# Designing a minibinder for calmodulin-like protein 8-like

The target is the eukaryotic calmodulin-like protein 8-like.

Target sequence: MNPNVGDVLSEKHIAEFQEAFCLLDKDGDGCITIQELGTAIKSLSVNPTQEELENMISEVDTNENGTIEFGEFLNLMARKMKENEADEELKEAFKVFDKDQDGYISPNELRRVMMNFGEKLTDEEVEEMIKEADLDGDGQINYEEFVRMMLAV

Starting binder: QKDKEAAKRILAYLFFMYLRYKRLKRELDDIDDDDDDDDDEKKEKIEARIAKILMKMKKYAVKLGFKEFADFKDPIDIFIKFKKEVLQ

Structure prediction before any mutation:
């Protein structure tokens, strides 16, 4: 077993990935096509955009005939899970901002958090910060989207 | 674990400060470069706010042991490098 994969993926995740891979590996030769890779990724609730899927596929080391071995599939999934773990860790750290635990950061909560860092924001500054982070346009920050913006920069 | 969570909160703070910088930079870029005295005063106020944001971001980075950030001139560089150190 690859130790780096074991450090990132649980045994439950590996079993789920192996099951998905085996269903697509109809010949039982330990390889799947690029199209089957896309199907496996979507079935495991990664839910990538088409561009993300194409980028993930471009990063995979294929065999000479354009197929992917299970080991390379696991390496891809381990990398993706590490990215998702960073998202989840930041969501947990951001829960202190969301006292109501409704999945959003209100203007008042943002002001309070920033004041704890010594920032005295005007009402206008708070609203402008929310507008920069508010992808839905509802006047609040969806912290899941905010965390993704943070990681994308 | 406690230090990791504190670092992630500081990372979030730095990102909020970067968002403030982005807004102010956009306002600064939108100001017409005419010789209007009101525009010059507005530019100076925005530039002062940007410098203050940069100073505060540097202060937190240095406080966490990243002394090389004292020389950074761009808030995005501070945020990106700190993000890399926190998230590995």
């Amino acid at each position: 077993m690859n130790p780096n994969v074991g450090d990132v993926l649980s045994e439950k995740h590996i079993a789920e990935f192996q099951e998905a891979f085996c269903l697509l590996d109809k010949d039982g030769d330990g390889c799947i096509t690029i199209q089957e890779l896309g199907t496996a990724i979507k079935s495991l609730s990664v839910n990538p955009t088409q561009e993300e899927l194409e980028n993930m596929i471009s990063e995979v080391d294929t065999n000479e005939n354009g197929t992917i071995e299970f080991g390379e599939f696991l390496n891809l999934m381990a990398r993706k899970m590490k990215e998702n773990e960073a998202d989840e860790e930041l969501k947990e750290a951001f829960k202190v901002f969301d006292k109501d635990q409704d999945g959003y950061i209100s203007p008042n909560e943002l002001r309070r958090v920033m004041m704890n860092f010594g920032e005295k924001l005007t009402d206008e500054e708070v609203e402008e910060m929310i507008k920069e982070a508010d992808l839905d346009g509802d006047g609040q920050i969806n912290y899941e989207e905010f965390v993704r913006m943070m990681l994308a920069v | 674990q406690k230090d990791k969570e504190a670092a992630k909160r500081i990372l979030a703070y730095l990102f909020f400060m970067y968002l403030r910088y982005k807004r102010l930079k956009r306002e600064l870029d939108d100001i017409d470069d005419d010789d209007d005295d009101d525009d010059d005063e507005k530019k100076e106020k925005i530039e002062a706010r940007i410098a203050k944001i940069l100073m505060k971001m540097k202060k937190y980075a240095v406080k966490l042991g990243f002394k090389e950030f004292a020389d950074f001139k761009d808030p995005i560089d501070i945020f990106i490098k700190f993000k890399k150190e926190v998230l590995q």

Nothing here has been measured: every structure and outcome is a computed prediction.

## Step 1: Ala12Gly

Q: What does Ala12Gly do in the binder's first helix?

A: It ranks higher and becomes the running best. Ala12 rested against the target's Phe97, whereas glycine only grazes target Ala93, Phe97 and Phe146. Binder Leu11 now reaches target Ala93, so losing the methyl group may let the helix settle closer.

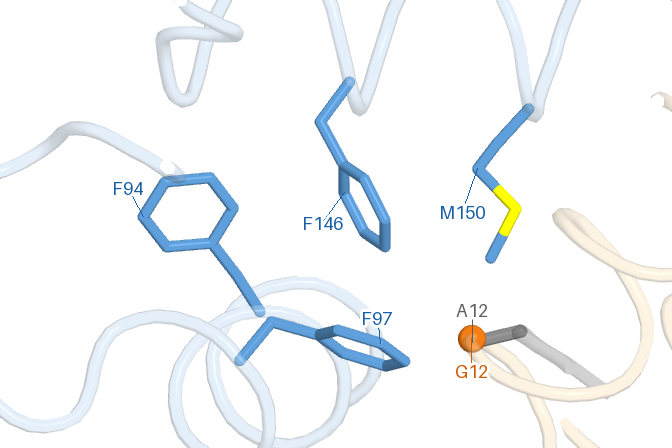
Ala12Gly beside target Phe94, Phe97, Phe146 and Met150, with the old side chain gray, the new one orange and the target's residues blue. Here and below, any dashes link polar atoms that lie close in one sampled model; a bond that most other predictions lack is treated as absent in the text.

## Step 2: Phe15Tyr/Phe79Leu

Q: How does the binder fare with Phe15Tyr/Phe79Leu?

A: It ranks far lower, with no reliable placement on the target. Phe15 lay against target Phe146, Met149 and Met150, and Phe79, in the fourth helix, against Met150 and Val153. Either a hydroxyl in this oily patch or a smaller side chain covering it could be responsible.

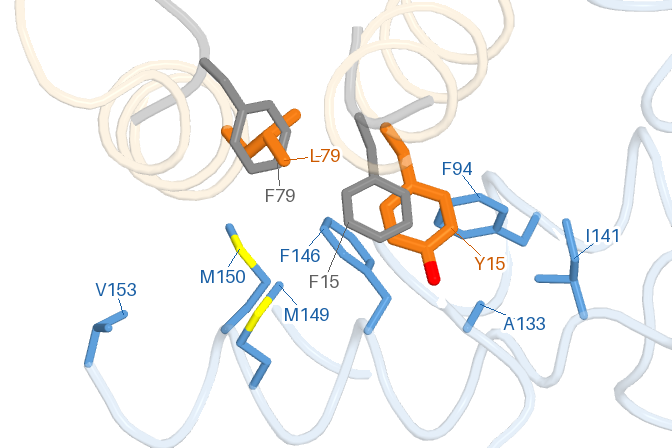
Phe15Tyr/Phe79Leu near target Phe146, Met149, Met150 and Val153.

## Step 3: Ile10Leu/Phe15Trp

Q: What follows from Ile10Leu/Phe15Trp?

A: The pair is predicted to weaken binding. Leu10 keeps isoleucine's contact with target Phe117, while Trp15 trades target Met149 for Val153. Binder Leu11, Tyr18 and Tyr60 each lose an interaction, hinting that the larger ring shifts the binder.

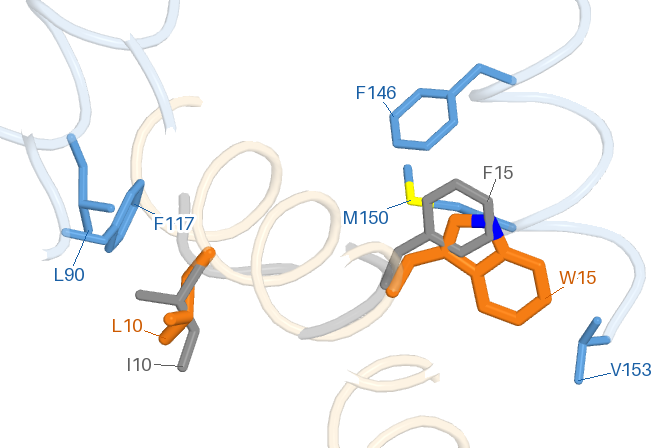
Ile10Leu/Phe15Trp with target Phe117, Phe146, Met150 and Val153, the old binder overlaid on the new pose.

## Step 4: Arg20Gln/Arg26Phe/Lys83Arg

Q: Where does Arg20Gln/Arg26Phe/Lys83Arg leave the design?

A: It is much less likely to bind, by the model, which cannot settle on a complex. Arg20 formed salt bridges with target Glu119 and Glu125, Arg26 paired with Glu132, and Lys83 hydrogen-bonded to the backbone of Met150. The binder loses positive charge facing an acidic surface, but no single mutation can be blamed.

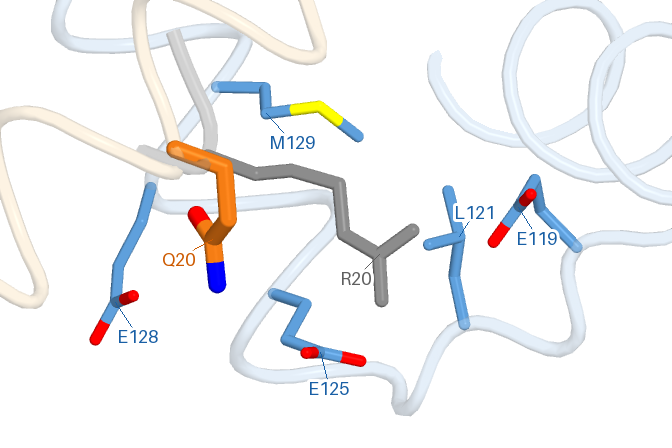
Arg20Gln overlaid on the earlier pose, near target Glu119, Glu125 and Met129.

## Step 5: Leu11Ser/Arg26Lys

Q: What is the effect of Leu11Ser/Arg26Lys?

A: Affinity is expected to fall sharply, and the binder's position becomes uncertain. Small, polar serine probably cannot replace Leu11 against target Ala93 and Met150. Lysine keeps the charge of Arg26 but may not keep its bridge to target Glu132.

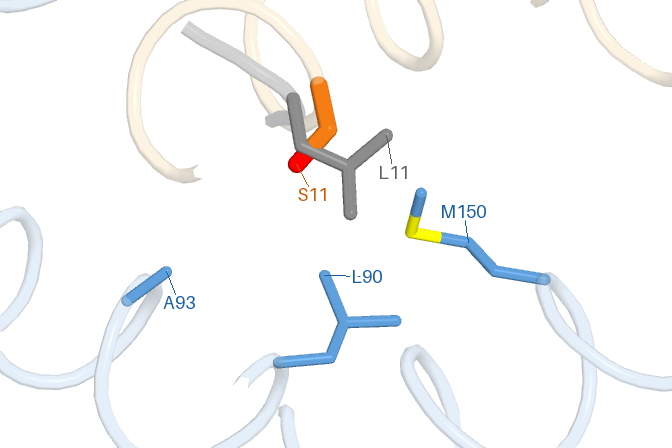
Leu11Ser beside target Leu90, Ala93 and Met150.

## Step 6: Phe16Leu/Arg26Lys

Q: How does Phe16Leu/Arg26Lys compare with the running best?

A: It ranks lower. Phe16 filled a hydrophobic pocket of target Phe97, Leu110, Met114, Met129, Ile141 and Phe146, and leucine no longer reaches Phe97 or Ile141. Lys26 also lets go of target Glu132. The underfilled pocket and the missing salt bridge may both contribute.

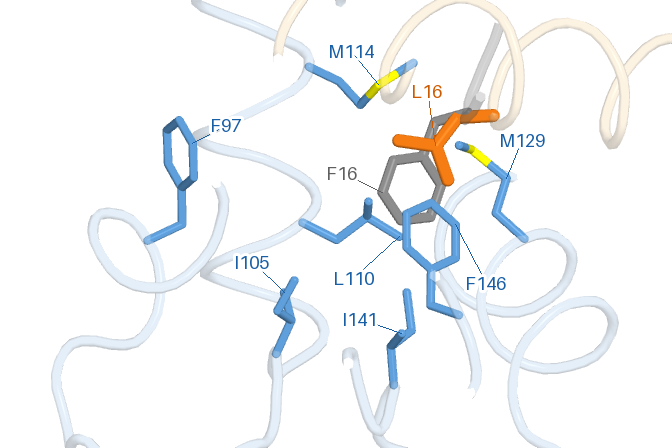
Phe16Leu among target Phe97, Leu110, Met114, Met129, Ile141 and Phe146.

## Step 7: Lys8Gln/Lys56Arg

Q: What comes of Lys8Gln/Lys56Arg?

A: The pair is predicted to strengthen binding and is carried forward. Gln8 replaces a salt bridge to target Glu89 with a hydrogen bond and touches Glu92, while binder Lys4 takes over the bridge. In the second helix, Arg56 keeps lysine's pairing with target Glu119 and adds a hydrogen bond to the Phe117 backbone. These polar links may outweigh the hydrophobic contacts shed by binder Ile10, Leu11 and Phe16.

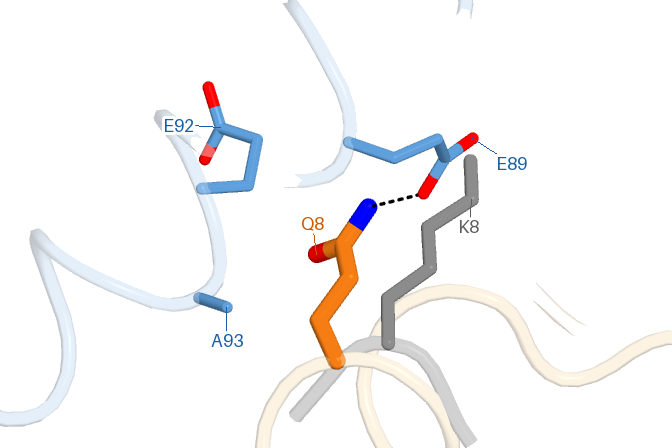
Lys8Gln beside target Glu89, Glu92 and Ala93.

## Step 8: Gly12Trp/Ile76Val

Q: How does the model judge Gly12Trp/Ile76Val?

A: It ranks the variant much lower. Where glycine hardly met the target, tryptophan presses against Leu90, Phe94, Phe97, Phe146, Val147 and Met150. However, binder Phe16 loses target Ile105 and Ile141, suggesting that the new bulk lifts it partly out of its pocket. The shorter Val76 also gives up target Val153.

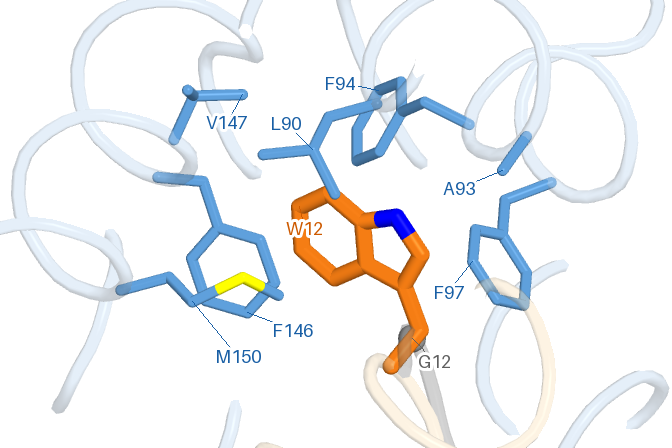
Gly12Trp among target Leu90, Phe94, Phe97, Phe146, Val147 and Met150.

## Step 9: Arg9Met/Arg20Tyr

Q: What happens with Arg9Met/Arg20Tyr?

A: Predicted binding weakens greatly. Met9 keeps target Val96 and adds Phe117. Tyr20 lies against target Glu125 and Met129, without arginine's salt bridges or its contact with Leu121. Binder Tyr18 and Tyr60 lose interactions too, so one of the new side chains may disturb the fit.

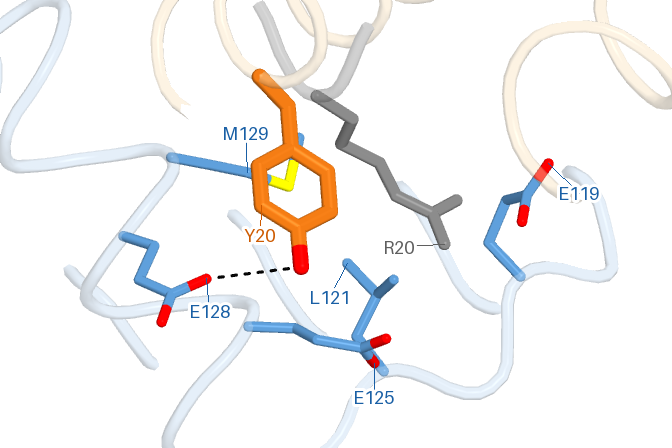
Arg20Tyr near target Glu119, Leu121, Glu125 and Met129.

## Step 10: Arg9Ala/Arg20Leu/Arg23Ala

Q: What is predicted for Arg9Ala/Arg20Leu/Arg23Ala?

A: The mutations are expected to enhance affinity, and they join the running best. Ala9 still touches target Val96, Leu20 rests on Glu125 and Met129, and Ala23 meets Glu132 as well as Glu128. The salt bridges of Arg20 are thus dispensable here. Smaller side chains may allow a closer approach, since binder Phe16 regains target Phe146, Leu19 reaches Met129 and Lys22 pairs with Glu132.

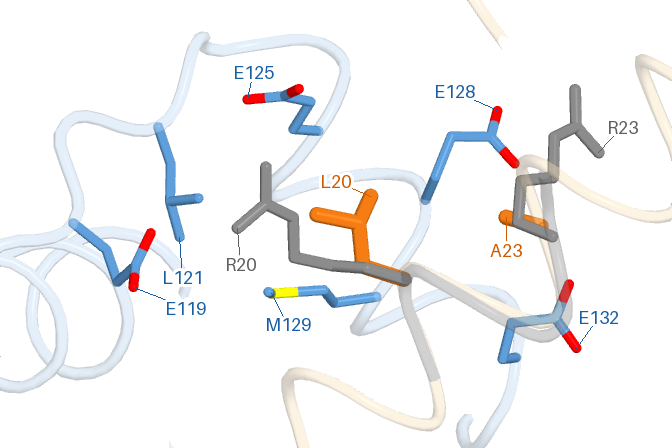
Arg20Leu/Arg23Ala near target Glu125, Glu128, Met129 and Glu132.

## Step 11: Gln8His/Ala23Glu/Tyr60Leu/Ile80Trp

Q: How does Gln8His/Ala23Glu/Tyr60Leu/Ile80Trp fare?

A: It ranks far lower and yields no trustworthy complex. Gln8 hydrogen-bonded to target Glu89, Tyr60 held Phe117, and Ile80 touched Val153. Glu23 would put negative charge beside target Glu128 and Glu132, a plausible source of repulsion, though the other mutations may matter as much.

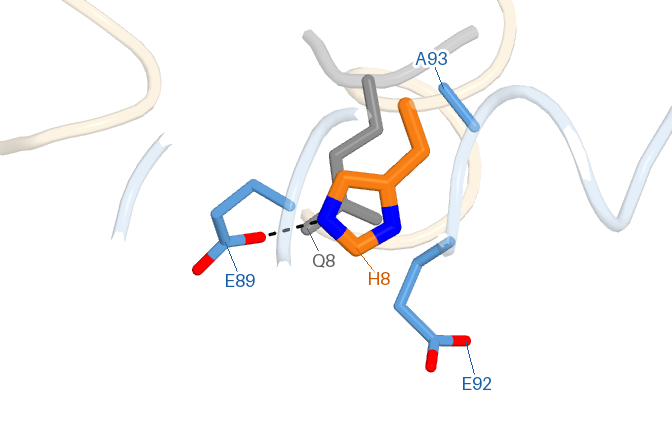
Gln8His beside target Glu89, Glu92 and Ala93.

## Step 12: Leu19Ala/Ala23Val/Lys83Arg

Q: What does Leu19Ala/Ala23Val/Lys83Arg do?

A: By the model, binding becomes much less likely, with no dependable pose. Alanine probably cannot cover target Met129 and Glu132 as Leu19 did. Branched valine suits a helix less well than Ala23 and could crowd target Glu128. The effect of replacing Lys83, which bonded to the backbone of target Met150 and Val153, cannot be separated out.

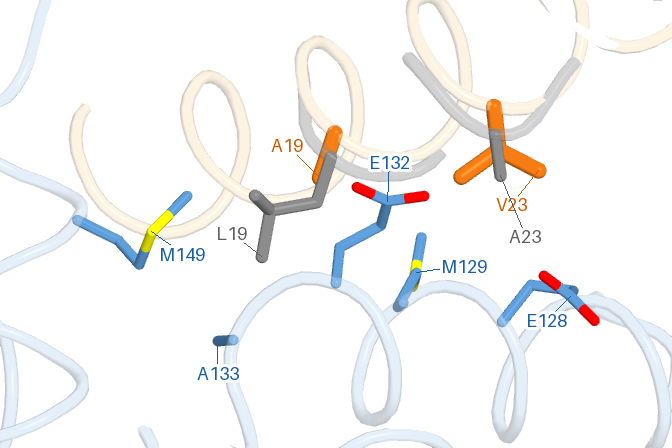
Leu19Ala/Ala23Val overlaid on the earlier pose, near target Glu128, Met129 and Glu132.

## Step 13: Leu11Ile/Arg49Phe/Tyr60Asp

Q: What results from Leu11Ile/Arg49Phe/Tyr60Asp?

A: The design drops far down the ranking and cannot be placed with confidence. Ile11 reshapes the side chain that met target Met150, Phe49 cannot form Arg49's salt bridge to Glu125, and Asp60 puts a charge where tyrosine lay on Phe117. Any of these could be costly.

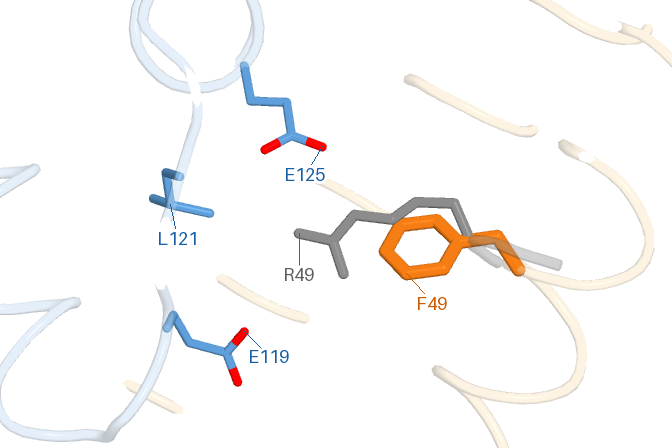
Arg49Phe overlaid on the earlier pose, near target Glu119, Leu121 and Glu125.

## Step 14: Tyr60Met

Q: What does Tyr60Met do on its own?

A: The ranking is essentially unchanged, and the running best keeps tyrosine. Methionine still lies against target Phe117 but cannot make tyrosine's hydrogen bond to its backbone. Binder Ala9 also gains contact with that residue. The hydrogen bond therefore seems optional.

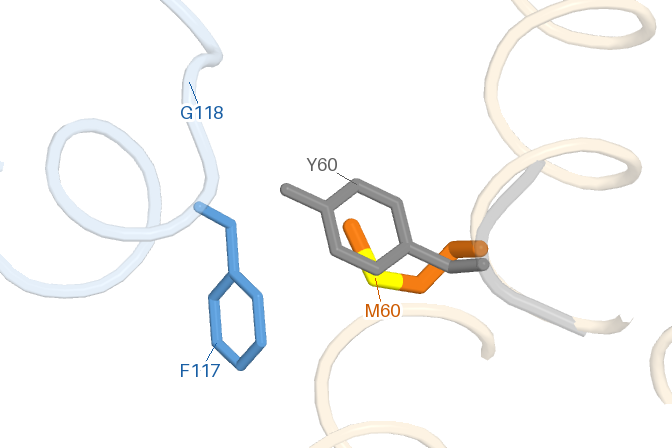
Tyr60Met beside target Phe117 and Gly118.

## Step 15: Phe16Tyr/Arg26Gln/Arg56Gln

Q: How does the design respond to Phe16Tyr/Arg26Gln/Arg56Gln?

A: The mutations are expected to reduce affinity greatly, leaving the binding mode unresolved. Tyr16 would bury a hydroxyl in the hydrophobic pocket that phenylalanine filled. Neutral glutamines cannot maintain the salt bridges from Arg26 to target Glu132 and from Arg56 to Glu119. These likely penalties cannot be told apart.

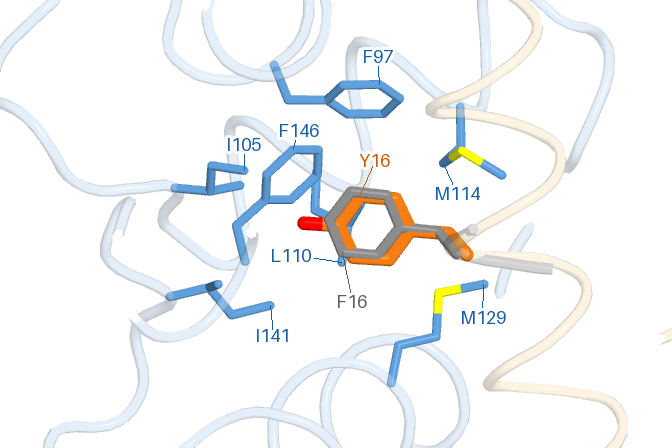
Phe16Tyr overlaid on the earlier pose, among target Phe97, Ile105, Leu110, Met114, Met129, Ile141 and Phe146.

## Step 16: Lys22His/Leu24Lys/Tyr60Met/Lys83Arg

Q: Where does Lys22His/Leu24Lys/Tyr60Met/Lys83Arg rank?

A: It ranks higher and becomes the running best. Leu24 had no lasting hold on the target, whereas Lys24 lies along Glu125 and forms a salt bridge with Glu128. His22 hydrogen-bonds to target Glu132 in place of a salt bridge, Met60 stays on Phe117, and Arg83 keeps lysine's backbone bonds to Met150 and Val153. The new charge pair is a plausible source of the gain, though it is not tested alone.

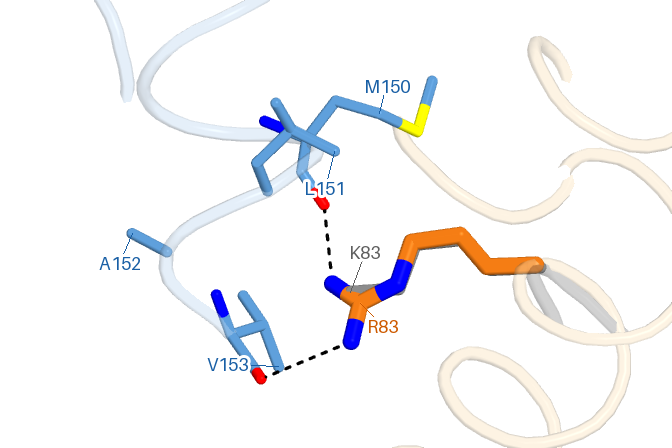
Lys83Arg beside target Met150, Leu151, Ala152 and Val153.

## Step 17: Met17Val/Arg56Glu

Q: What is the outcome of Met17Val/Arg56Glu?

A: The pair is predicted to weaken binding markedly. Met17 lay against target Met114 and Glu119, but valine only brushes Met114. Glu56 loses arginine's salt bridge to target Glu119 and its bond to the Phe117 backbone. Binder Tyr13 also releases target Glu119, so shorter reach and like charges probably loosen this whole patch.

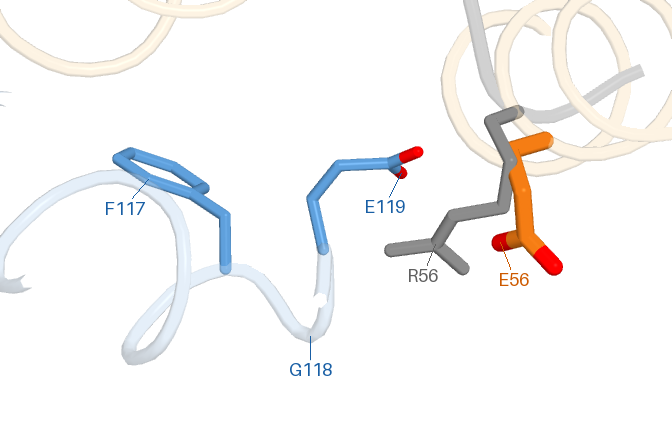
Arg56Glu beside target Phe117, Gly118 and Glu119.

## Step 18: Ala9Met/Phe16Trp/Leu20Phe

Q: What does the model make of Ala9Met/Phe16Trp/Leu20Phe?

A: It ranks the variant far lower. Met9 swaps target Val96 for Phe97, Trp16 gains Ala133 but loses Phe97, and Phe20 adds Leu121. Binder Tyr18 and Arg83 lose their nonpolar contacts with target Val153 and Met150, respectively. Crowding is possible, but the contacts do not clearly explain so large a drop. As in step 9, Met9 comes with an aromatic residue at position 20, so their effects remain entangled.

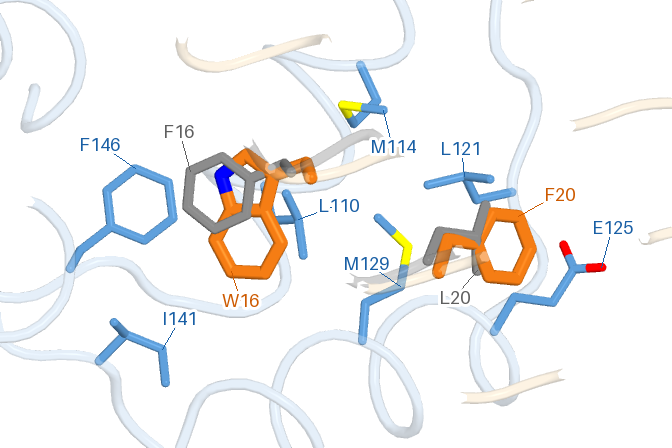
Phe16Trp/Leu20Phe among target Leu110, Met114, Leu121, Met129, Ile141 and Phe146.

## The final design

The overall best is the design from step 16, which ranks far higher than the start and has a confidently predicted interface. It carries Lys8Gln/Arg9Ala/Ala12Gly/Arg20Leu/Lys22His/Arg23Ala/Leu24Lys/Lys56Arg/Tyr60Met/Lys83Arg.

Final binder: QKDKEAAQAILGYLFFMYLLYHAKKRELDDIDDDDDDDDDEKKEKIEARIAKILMRMKKMAVKLGFKEFADFKDPIDIFIKFRKEVLQ

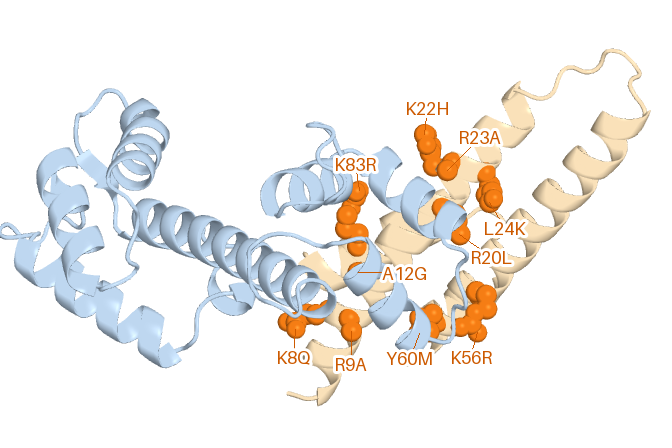
The whole final complex, with the target pale blue, the binder pale orange and the side chains that differ from the start shown as orange spheres.

## What this target wants from a binder

The predictions favor a helix whose hydrophobic face fits the target closely. Binder Phe16 fills the central pocket, and Phe15 lies against target Phe146, Met149 and Met150. Leu11, Tyr13, Met17 and Leu19 flank them, while Ile76, Phe79 and Ile80 cover target Val153. Small residues are favored at binder positions 9, 12 and 23, and leucine at 20, although only the glycine at 12 shows a benefit in isolation. Either tyrosine or methionine at 60 serves against target Phe117.

Around this core, the model favors positive charges or hydrogen-bond donors facing the target's glutamates: binder Lys4 and Gln8 at Glu89, Arg56 at Glu119, Arg49 at Glu125, Lys24 at Glu128, and His22 and Arg26 at Glu132. Binder Arg83 bonds to the backbone at the target's C-terminus.

The predictions disfavor replacing binder Phe15 or Phe16, adding bulk at 12, shortening the flanking hydrophobic residues, losing Arg26 or Arg56, and putting acidic residues at 23, 56 or 60. These warnings all come from combined mutations, so each is an inference. Extra contacts from a larger side chain are no guarantee of stronger predicted binding.